# Fitting a minibinder to Tfx, side chain by side chain

The binder covers a largely helical patch of Tfx, a DNA-binding protein from Methanosarcinales. The patch mixes greasy and polar side chains, with a loop carrying histidine and arginine along one edge.

The target sequence: MPFVESFLTKRQKWVLELRLKGYTQEKIADILKTSRANVSILEKRAYQNIKKAQNTLKEWDQLQAIVSIQIDENTDIMDIPGIIFNEADKAGIKVTENSLDVVTTIHNSIPDVIQHRRIERKITAFISREGEVSFD

The 76-residue starting binder: SDEEVIAEALSERMKKANADDEDEFELLMELLVKVNRVAKRYKAEGNYEAKKEFKEEIAELFRENGLDDLAEIVLN

Predicted complex (target, then binder):
Amino acid sequence: MPFVESFLTKRQKWVLELRLKGYTQEKIADILKTSRANVSILEKRAYQNIKKAQNTLKEWDQLQAIVSIQIDENTDIMDIPGIIFNEADKAGIKVTENSLDVVTTIHNSIPDVIQHRRIERKITAFISREGEVSFD
Amino acid sequence: SDEEVIAEALSERMKKANADDEDEFELLMELLVKVNRVAKRYKAEGNYEAKKEFKEEIAELFRENGLDDLAEIVLN
């Protein structure tokens, strides 16, 4: 099988796989013939690499977006899908996500912006030509 | 579709929830994440038998969280 470039090293992938199977860092260290401290470093670096890659893809999608929507501070996150769907309709774009997808994306991508169901700062929603939604 | 009906019903319930009740909001958010995960799994499977199990699984999630009215909507 040809080599596929990835930001995760073989050891990082192995650590993540074992963690997903429920193994402790101590058990993983035994398997990998290394220290628990080294497993902890590998795991931390693995998640950092995953996050960086996710952010890179998010930035690329935002650069390609054909609609930008400013959403004001203190907006209830449950009102955001309607704002997005309305603006997408005006632009003639069919959004591929449903209301729960949009709320889930907000929760997963900008959780630190949310307090008491409201956003603490102005945010921007981006809609791609394909109808995918992302947030800065 | 059934997925869209379920999503809209839960969304409307969450909009009507008291925004100042953090415990209720966090419960509904955890439920939303679970419902969305189930919906995506069944959508990826793409068969009519999974669709029946989808409604039953979502209804059970609603019942487990005290939302029997939403569970009945899903099953009808």

Every structure here, and every gain, loss or tie, is calculated rather than measured. Changes are always to the binder, and each design is compared with the best so far, the baseline.

## Leu32 to Gly

What happens when a contact residue loses its side chain? Leu32, in the binder's second helix, rests against the target's Leu100 and Val103. With glycine, predicted affinity is far higher, and this becomes the baseline.

Gly32 only grazes the target, and two salt bridges disappear, but the binder's Met29 and Val33 now reach target Thr104, and Phe25 reaches target Met78. Removing bulk probably lets the helix settle closer.

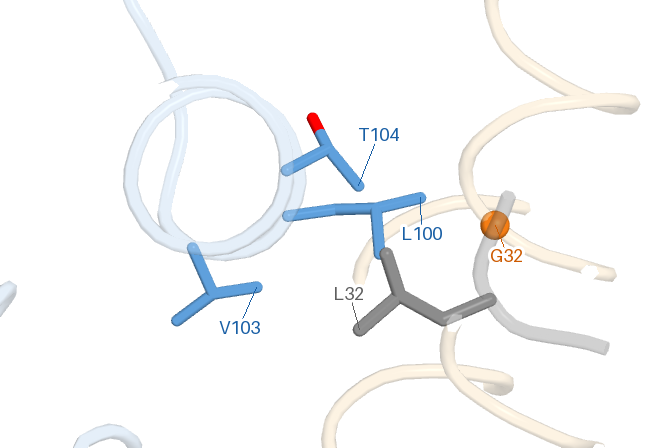
Leu32 to Gly beside Leu100, Val103 and Thr104, with the old side chain gray, the new residue orange and the target's residues blue. In every panel, a dashed line is a polar contact in that particular model; the discussion ignores those that don't recur across predictions.

## Leu10 to Tyr

Does a phenol ring suit the first helix? Leu10 leans on target Leu100, and the modelled interaction gets weaker with tyrosine.

The ring keeps that contact, but others shift, with binder Ala7 leaving target Leu100 and Met29 leaving target Thr104. Its hydroxyl may sit awkwardly in these greasy surroundings.

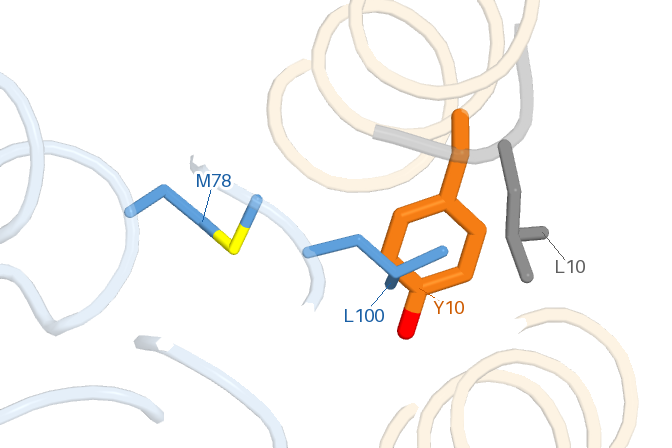
Leu10 to Tyr, with target Met78 and Leu100.

## Glu3 to Ala, Lys15 to Arg, Asn36 to His

How do three scattered changes combine? Glu3 brushes target Asn98, Lys15 meets Met78 and makes a backbone hydrogen bond with Arg117, and Asn36 hydrogen-bonds to Thr104. The trio is predicted to be advantageous and joins the baseline.

Ala3 and Arg15 keep their predecessors' contacts. His36 hydrogen-bonds to target Asp101 and lies against it and Thr104, while binder Val35 gains target Leu100. No single change can take the credit.

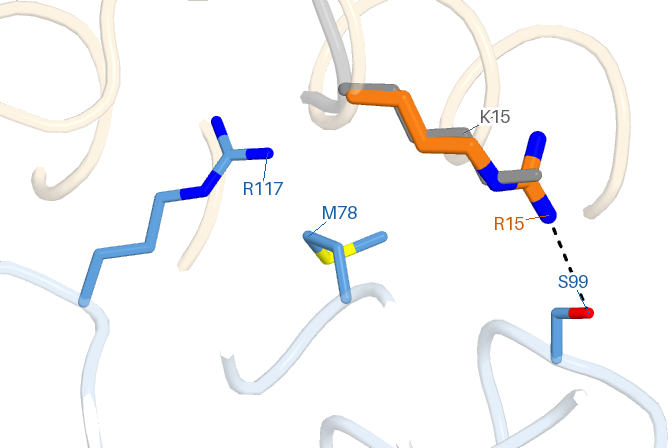
Lys15 to Arg, with target Met78, Ser99 and Arg117.

## Ala17 to Glu

Does an acid belong near the target's Arg117? Ala17, in a binder loop, makes a backbone hydrogen bond with that arginine. Glutamate is expected to hurt.

The bond survives, but no salt bridge forms, and binder Arg15 slips off target Met78. These contacts don't clearly explain the decline.

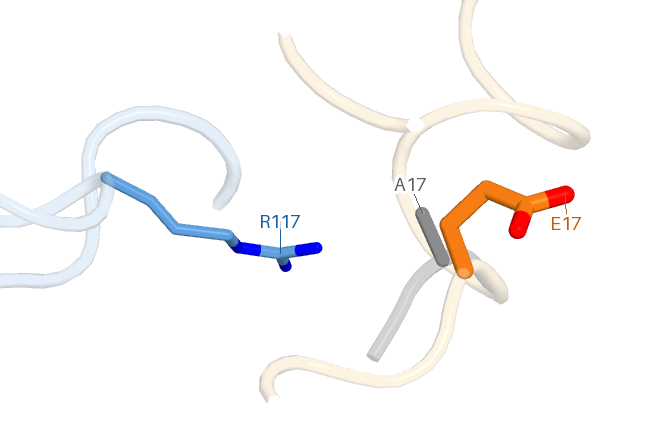
Ala17 to Glu, with target Arg117.

## Gly32 to Ile

Is there room for a branched side chain here? Gly32 lightly touches the target's Leu100 and Thr104. Predicted affinity is much lower with isoleucine.

No reliable binding pose emerges. Together with the earlier leucine, this suggests that bulk here holds the proteins apart.

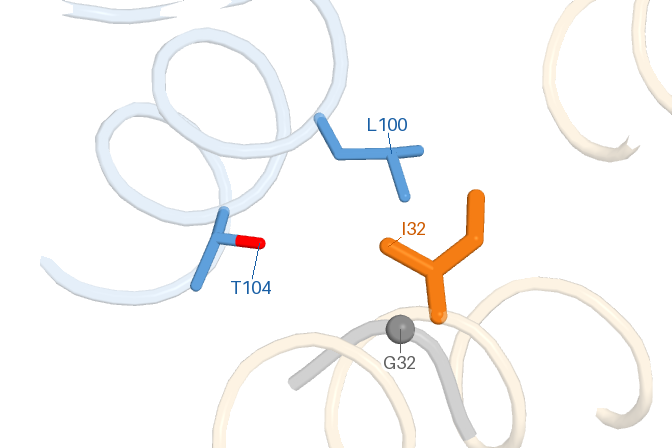
Gly32 to Ile, with target Leu100 and Thr104.

## Glu22 to Ile

Must this position be polar? Glu22, in the second helix, lies against target His116 and hydrogen-bonds to it. Isoleucine is predicted to be tolerated, and the baseline stands.

It keeps the packing without the hydrogen bond, so that bond seems dispensable.

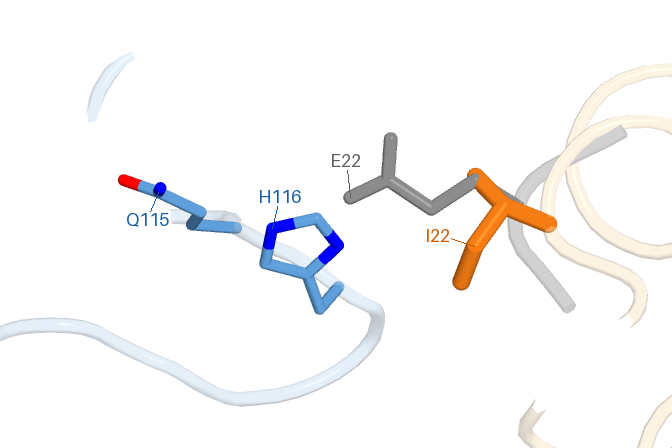
Glu22 to Ile, with target Gln115 and His116.

## Val35 to Asp

Can a charge replace a small hydrophobe? Val35 sits against target Leu100. Aspartate is predicted to be severely damaging.

The model finds no convincing complex, probably because a carboxylate pressed against leucine gives up water and gains no polar partner.

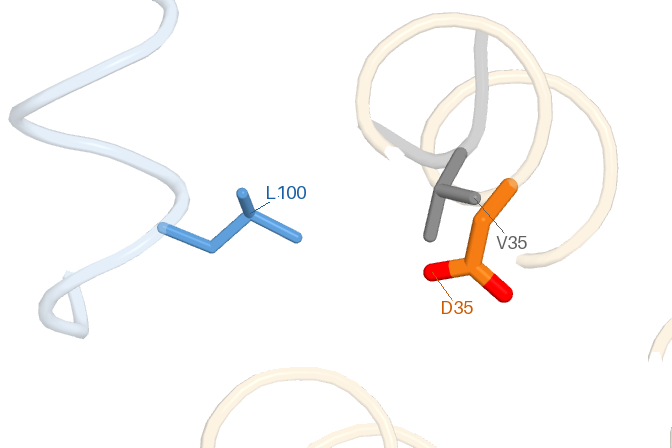
Val35 to Asp, with target Leu100.

## Leu10 to Trp

What about the largest ring? Leu10 still contacts only Leu100 on the target. With tryptophan the modelled interaction gets stronger, giving a new baseline.

Trp10 spans target Leu100 and Val103, while binder Ala7 shifts to target Asn98 and Ser11 hydrogen-bonds to target Ser99. Tyrosine never reached Val103, so the indole's shape and reach may matter more than aromaticity.

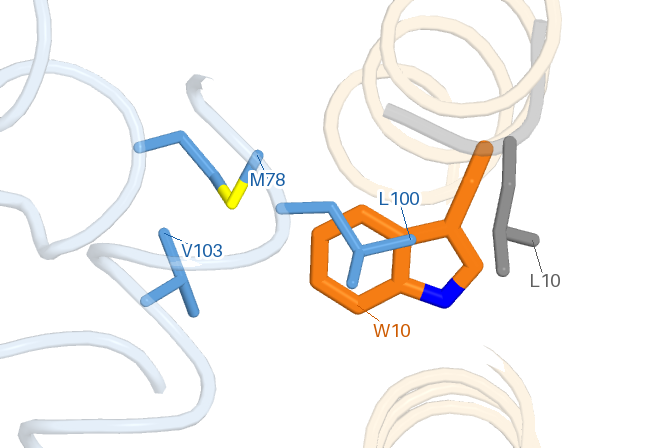
Leu10 to Trp, with target Met78, Leu100 and Val103.

## Met14 to Arg, Glu22 to Arg, Met29 to Leu

What do two arginines and a leucine do? Met14 contacts target Met78 and, through a backbone hydrogen bond, Arg117. Glu22 engages His116, and Met29 covers Val103 and His107. Predicted affinity falls sharply.

No dependable pose remains. Positive charge near target Arg117 or the loss of flexible methionine packing could be responsible, but the effects can't be separated.

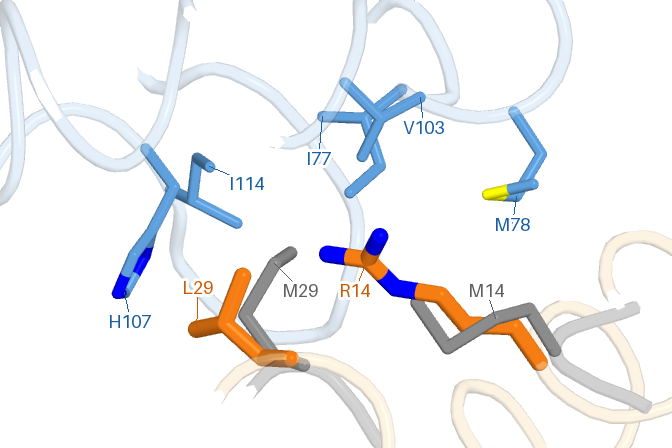
Met29 to Leu and Met14 to Arg, overlaid on the baseline pose, with target Ile77, Met78, Val103, His107 and Ile114.

## Ser11 to Thr, Glu24 to Thr, Lys43 to Arg

Do changes around the rim register? Ser11 hydrogen-bonds to target Ser99, Glu24 has no steady partner, and Lys43 skims target Thr96. Predicted affinity is about the same, so none is kept.

Thr11 retains the bond and adds target Met78, Thr24 stays unengaged, and Arg43 forms a salt bridge with target Asp101. Extra contacts need not add up to a gain.

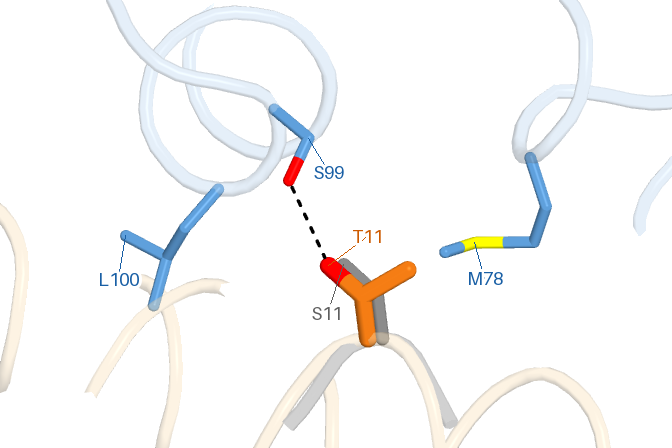
Ser11 to Thr, with target Met78, Ser99 and Leu100.

## Val35 to Leu

How does one more carbon fare? Val35 touches target Leu100, and leucine in its place is expected to hurt.

Leu35 holds that contact, and binder His36 even gains target Leu100 and Thr104. The contacts don't account for the loss, though the longer side chain may fit less comfortably.

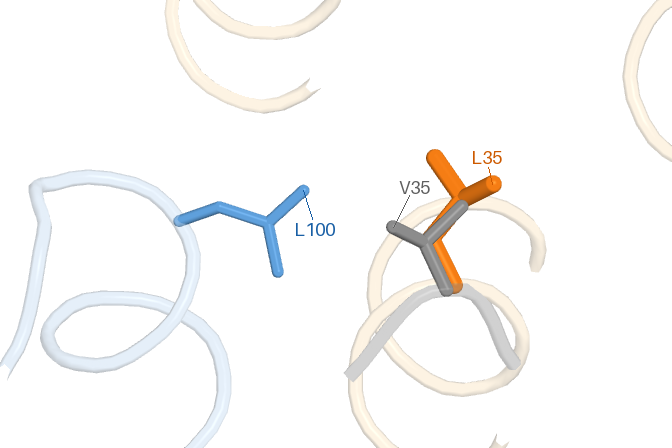
Val35 to Leu, with target Leu100.

## Ser11 to Thr, Glu12 to Arg, Lys43 to Arg

What if a charge reversal accompanies two familiar changes? Ser11 bonds to target Ser99, Lys43 grazes Thr96, and Glu12 makes no lasting target contact. The set is predicted to be tolerated, leaving the baseline alone.

Thr11 and Arg43 behave as before. Arg12 finds no partner, which may be why its charge seems to matter little.

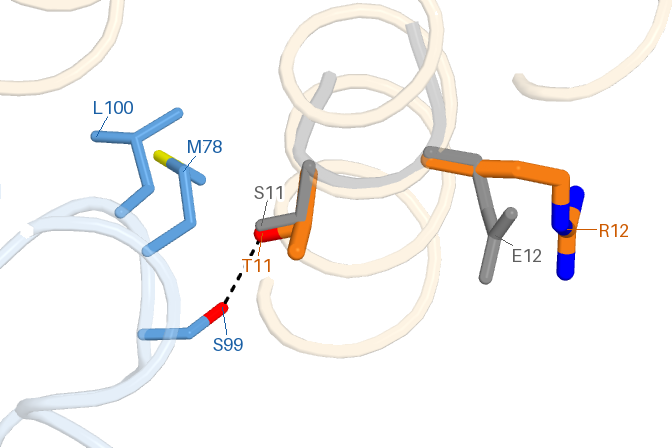
Ser11 to Thr and Glu12 to Arg, with target Met78, Ser99 and Leu100.

## Ala3 to His, Ala7 to Phe, Arg15 to Gln

Can the first helix take two rings and lose a charge? Ala3 makes a backbone hydrogen bond with target Asn98, Ala7 nestles against the same residue, and Arg15 meets Met78 and Arg117. The modelled interaction gets far weaker.

The binder has no trustworthy pose. Crowding near target Asn98 is plausible, though losing Arg15 could also contribute.

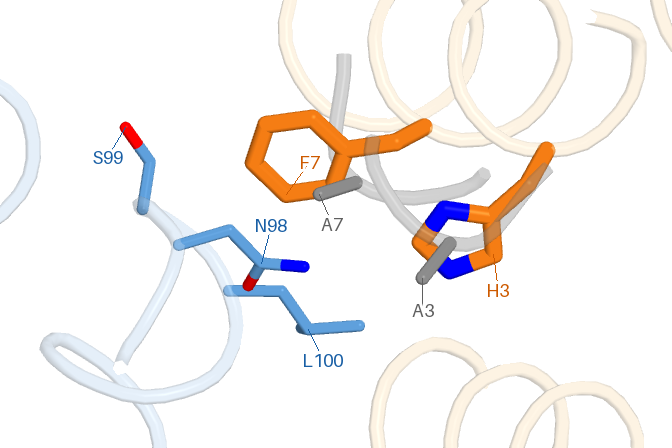
Ala7 to Phe and Ala3 to His, with target Asn98, Ser99 and Leu100.

## Ser11 to Phe, Met29 to Pro, His36 to Arg

What follows from altering contacts on both helices? Ser11 bonds to target Ser99, Met29 lies across Val103 and His107, and His36 bonds to Asp101. This combination is predicted to be highly damaging.

No clear docking arrangement survives. Proline tends to break helices, making it a suspect, but the other two changes also remove hydrogen-bonding residues from their places.

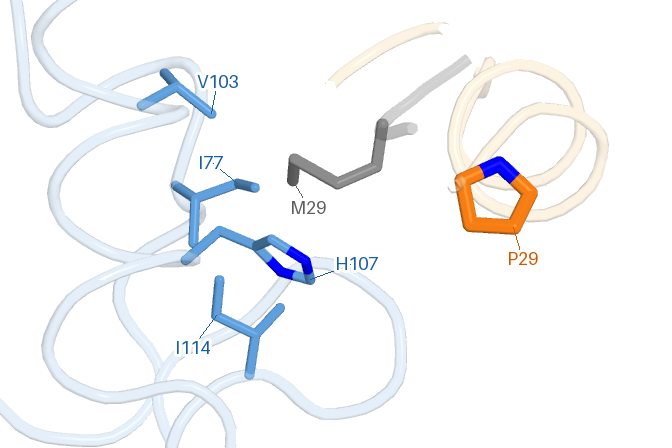
Met29 to Pro, overlaid on the baseline pose, with target Ile77, Val103, His107 and Ile114.

## Phe25 to Asp, Met29 to Ser, Gly32 to Asn

Can the second helix present a polar face? Phe25 contacts the target's Ile77, Ile114 and Arg117, Met29 covers Val103 and His107, and Gly32 grazes Leu100 and Thr104. Predicted affinity is far lower.

The model cannot place the binder with confidence. Stripping two hydrophobes while filling the space at position 32 probably undoes the central packing.

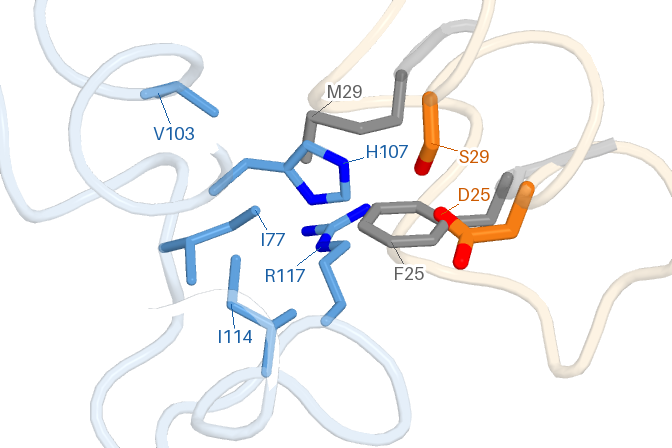
Met29 to Ser and Phe25 to Asp, overlaid on the baseline pose, with target Ile77, Val103, His107, Ile114 and Arg117.

## Ala7 to Asn, Ser11 to Lys, Ala17 to Lys

How do longer polar side chains do? Ala7 rests on target Asn98, Ser11 bonds to Ser99, and Ala17 now just brushes Arg117. Together the changes are expected to hurt.

Asn7 adds hydrogen bonds to the backbone of target Ser99 and Leu100. Lys11 touches target Met78 and Ser99 without the serine's bond, Lys17 has no steady partner, and binder Arg15 loses its bond to target Arg117. The losses may outweigh the additions.

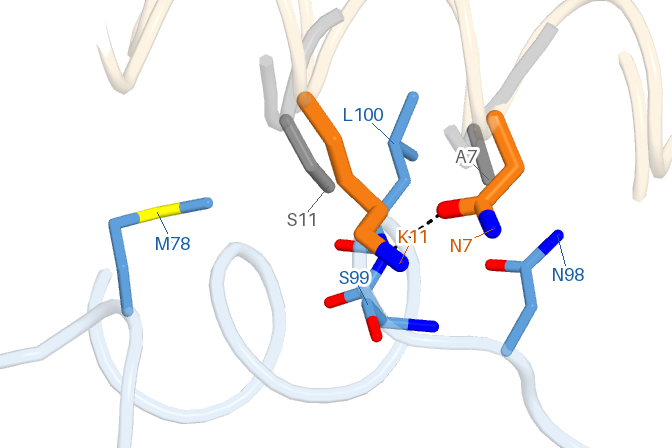
Ala7 to Asn and Ser11 to Lys, with target Met78, Asn98, Ser99 and Leu100.

## Glu4 to Asp

Does the length of this acid matter? Glu4, early in the first helix, hardly reaches target Asn98. Predicted affinity is essentially unchanged, and glutamate stays.

Aspartate makes the same glancing contact, so little seems to be at stake.

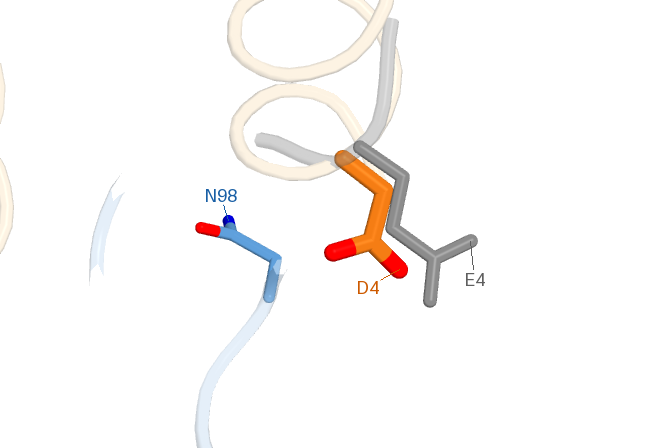
Glu4 to Asp, with target Asn98.

## Lys43 to Arg

What does this change do alone? Lys43, in the second helix, skims target Thr96. The modelled interaction holds level with arginine, and the baseline keeps lysine.

The salt bridge to target Asp101 appears again. At the rim, competition from water may cancel its benefit.

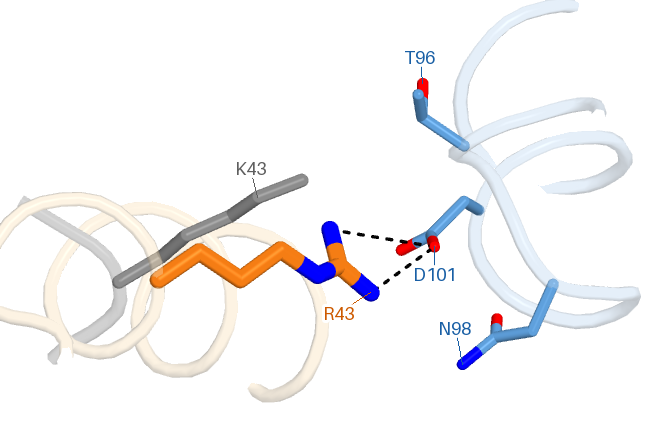
Lys43 to Arg, with target Thr96, Asn98 and Asp101.

## The final design and what Tfx favors

The best design carries Glu3 to Ala, Leu10 to Trp, Lys15 to Arg, Leu32 to Gly and Asn36 to His. Its predicted affinity is far higher than the starting binder's.

Its sequence: SDAEVIAEAWSERMRKANADDEDEFELLMELGVKVHRVAKRYKAEGNYEAKKEFKEEIAELFRENGLDDLAEIVLN

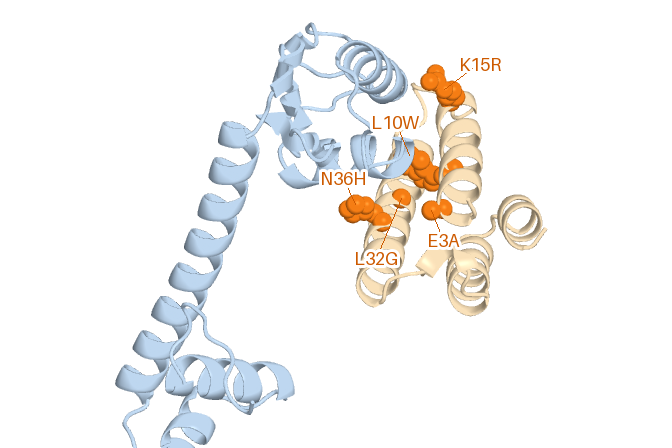
The final complex, with the target pale blue, the binder pale orange and the side chains that differ from the start as orange spheres.

The predictions favor a close hydrophobic fit around the target's Leu100, Val103 and Thr104: tryptophan at binder position 10, glycine at 32 and valine at 35. Binder Met14, Phe25 and Met29 cover the adjoining surface, including target Ile77, Met78, His107 and Ile114. They look worth keeping, though they are only ever changed in groups.

Around that core, the favored design has alanines at 3 and 7 by target Asn98, a small hydroxyl side chain at 11 for Ser99, Arg15 by Met78 and Arg117, and His36 for Asp101. Binder positions 4, 12, 22, 24 and 43 appear forgiving of the changes tried.

The predictions argue against bulk at 32, aspartate or leucine at 35, tyrosine at 10 and glutamate at 17. On this surface, they reward a snug shape more than an extra salt bridge.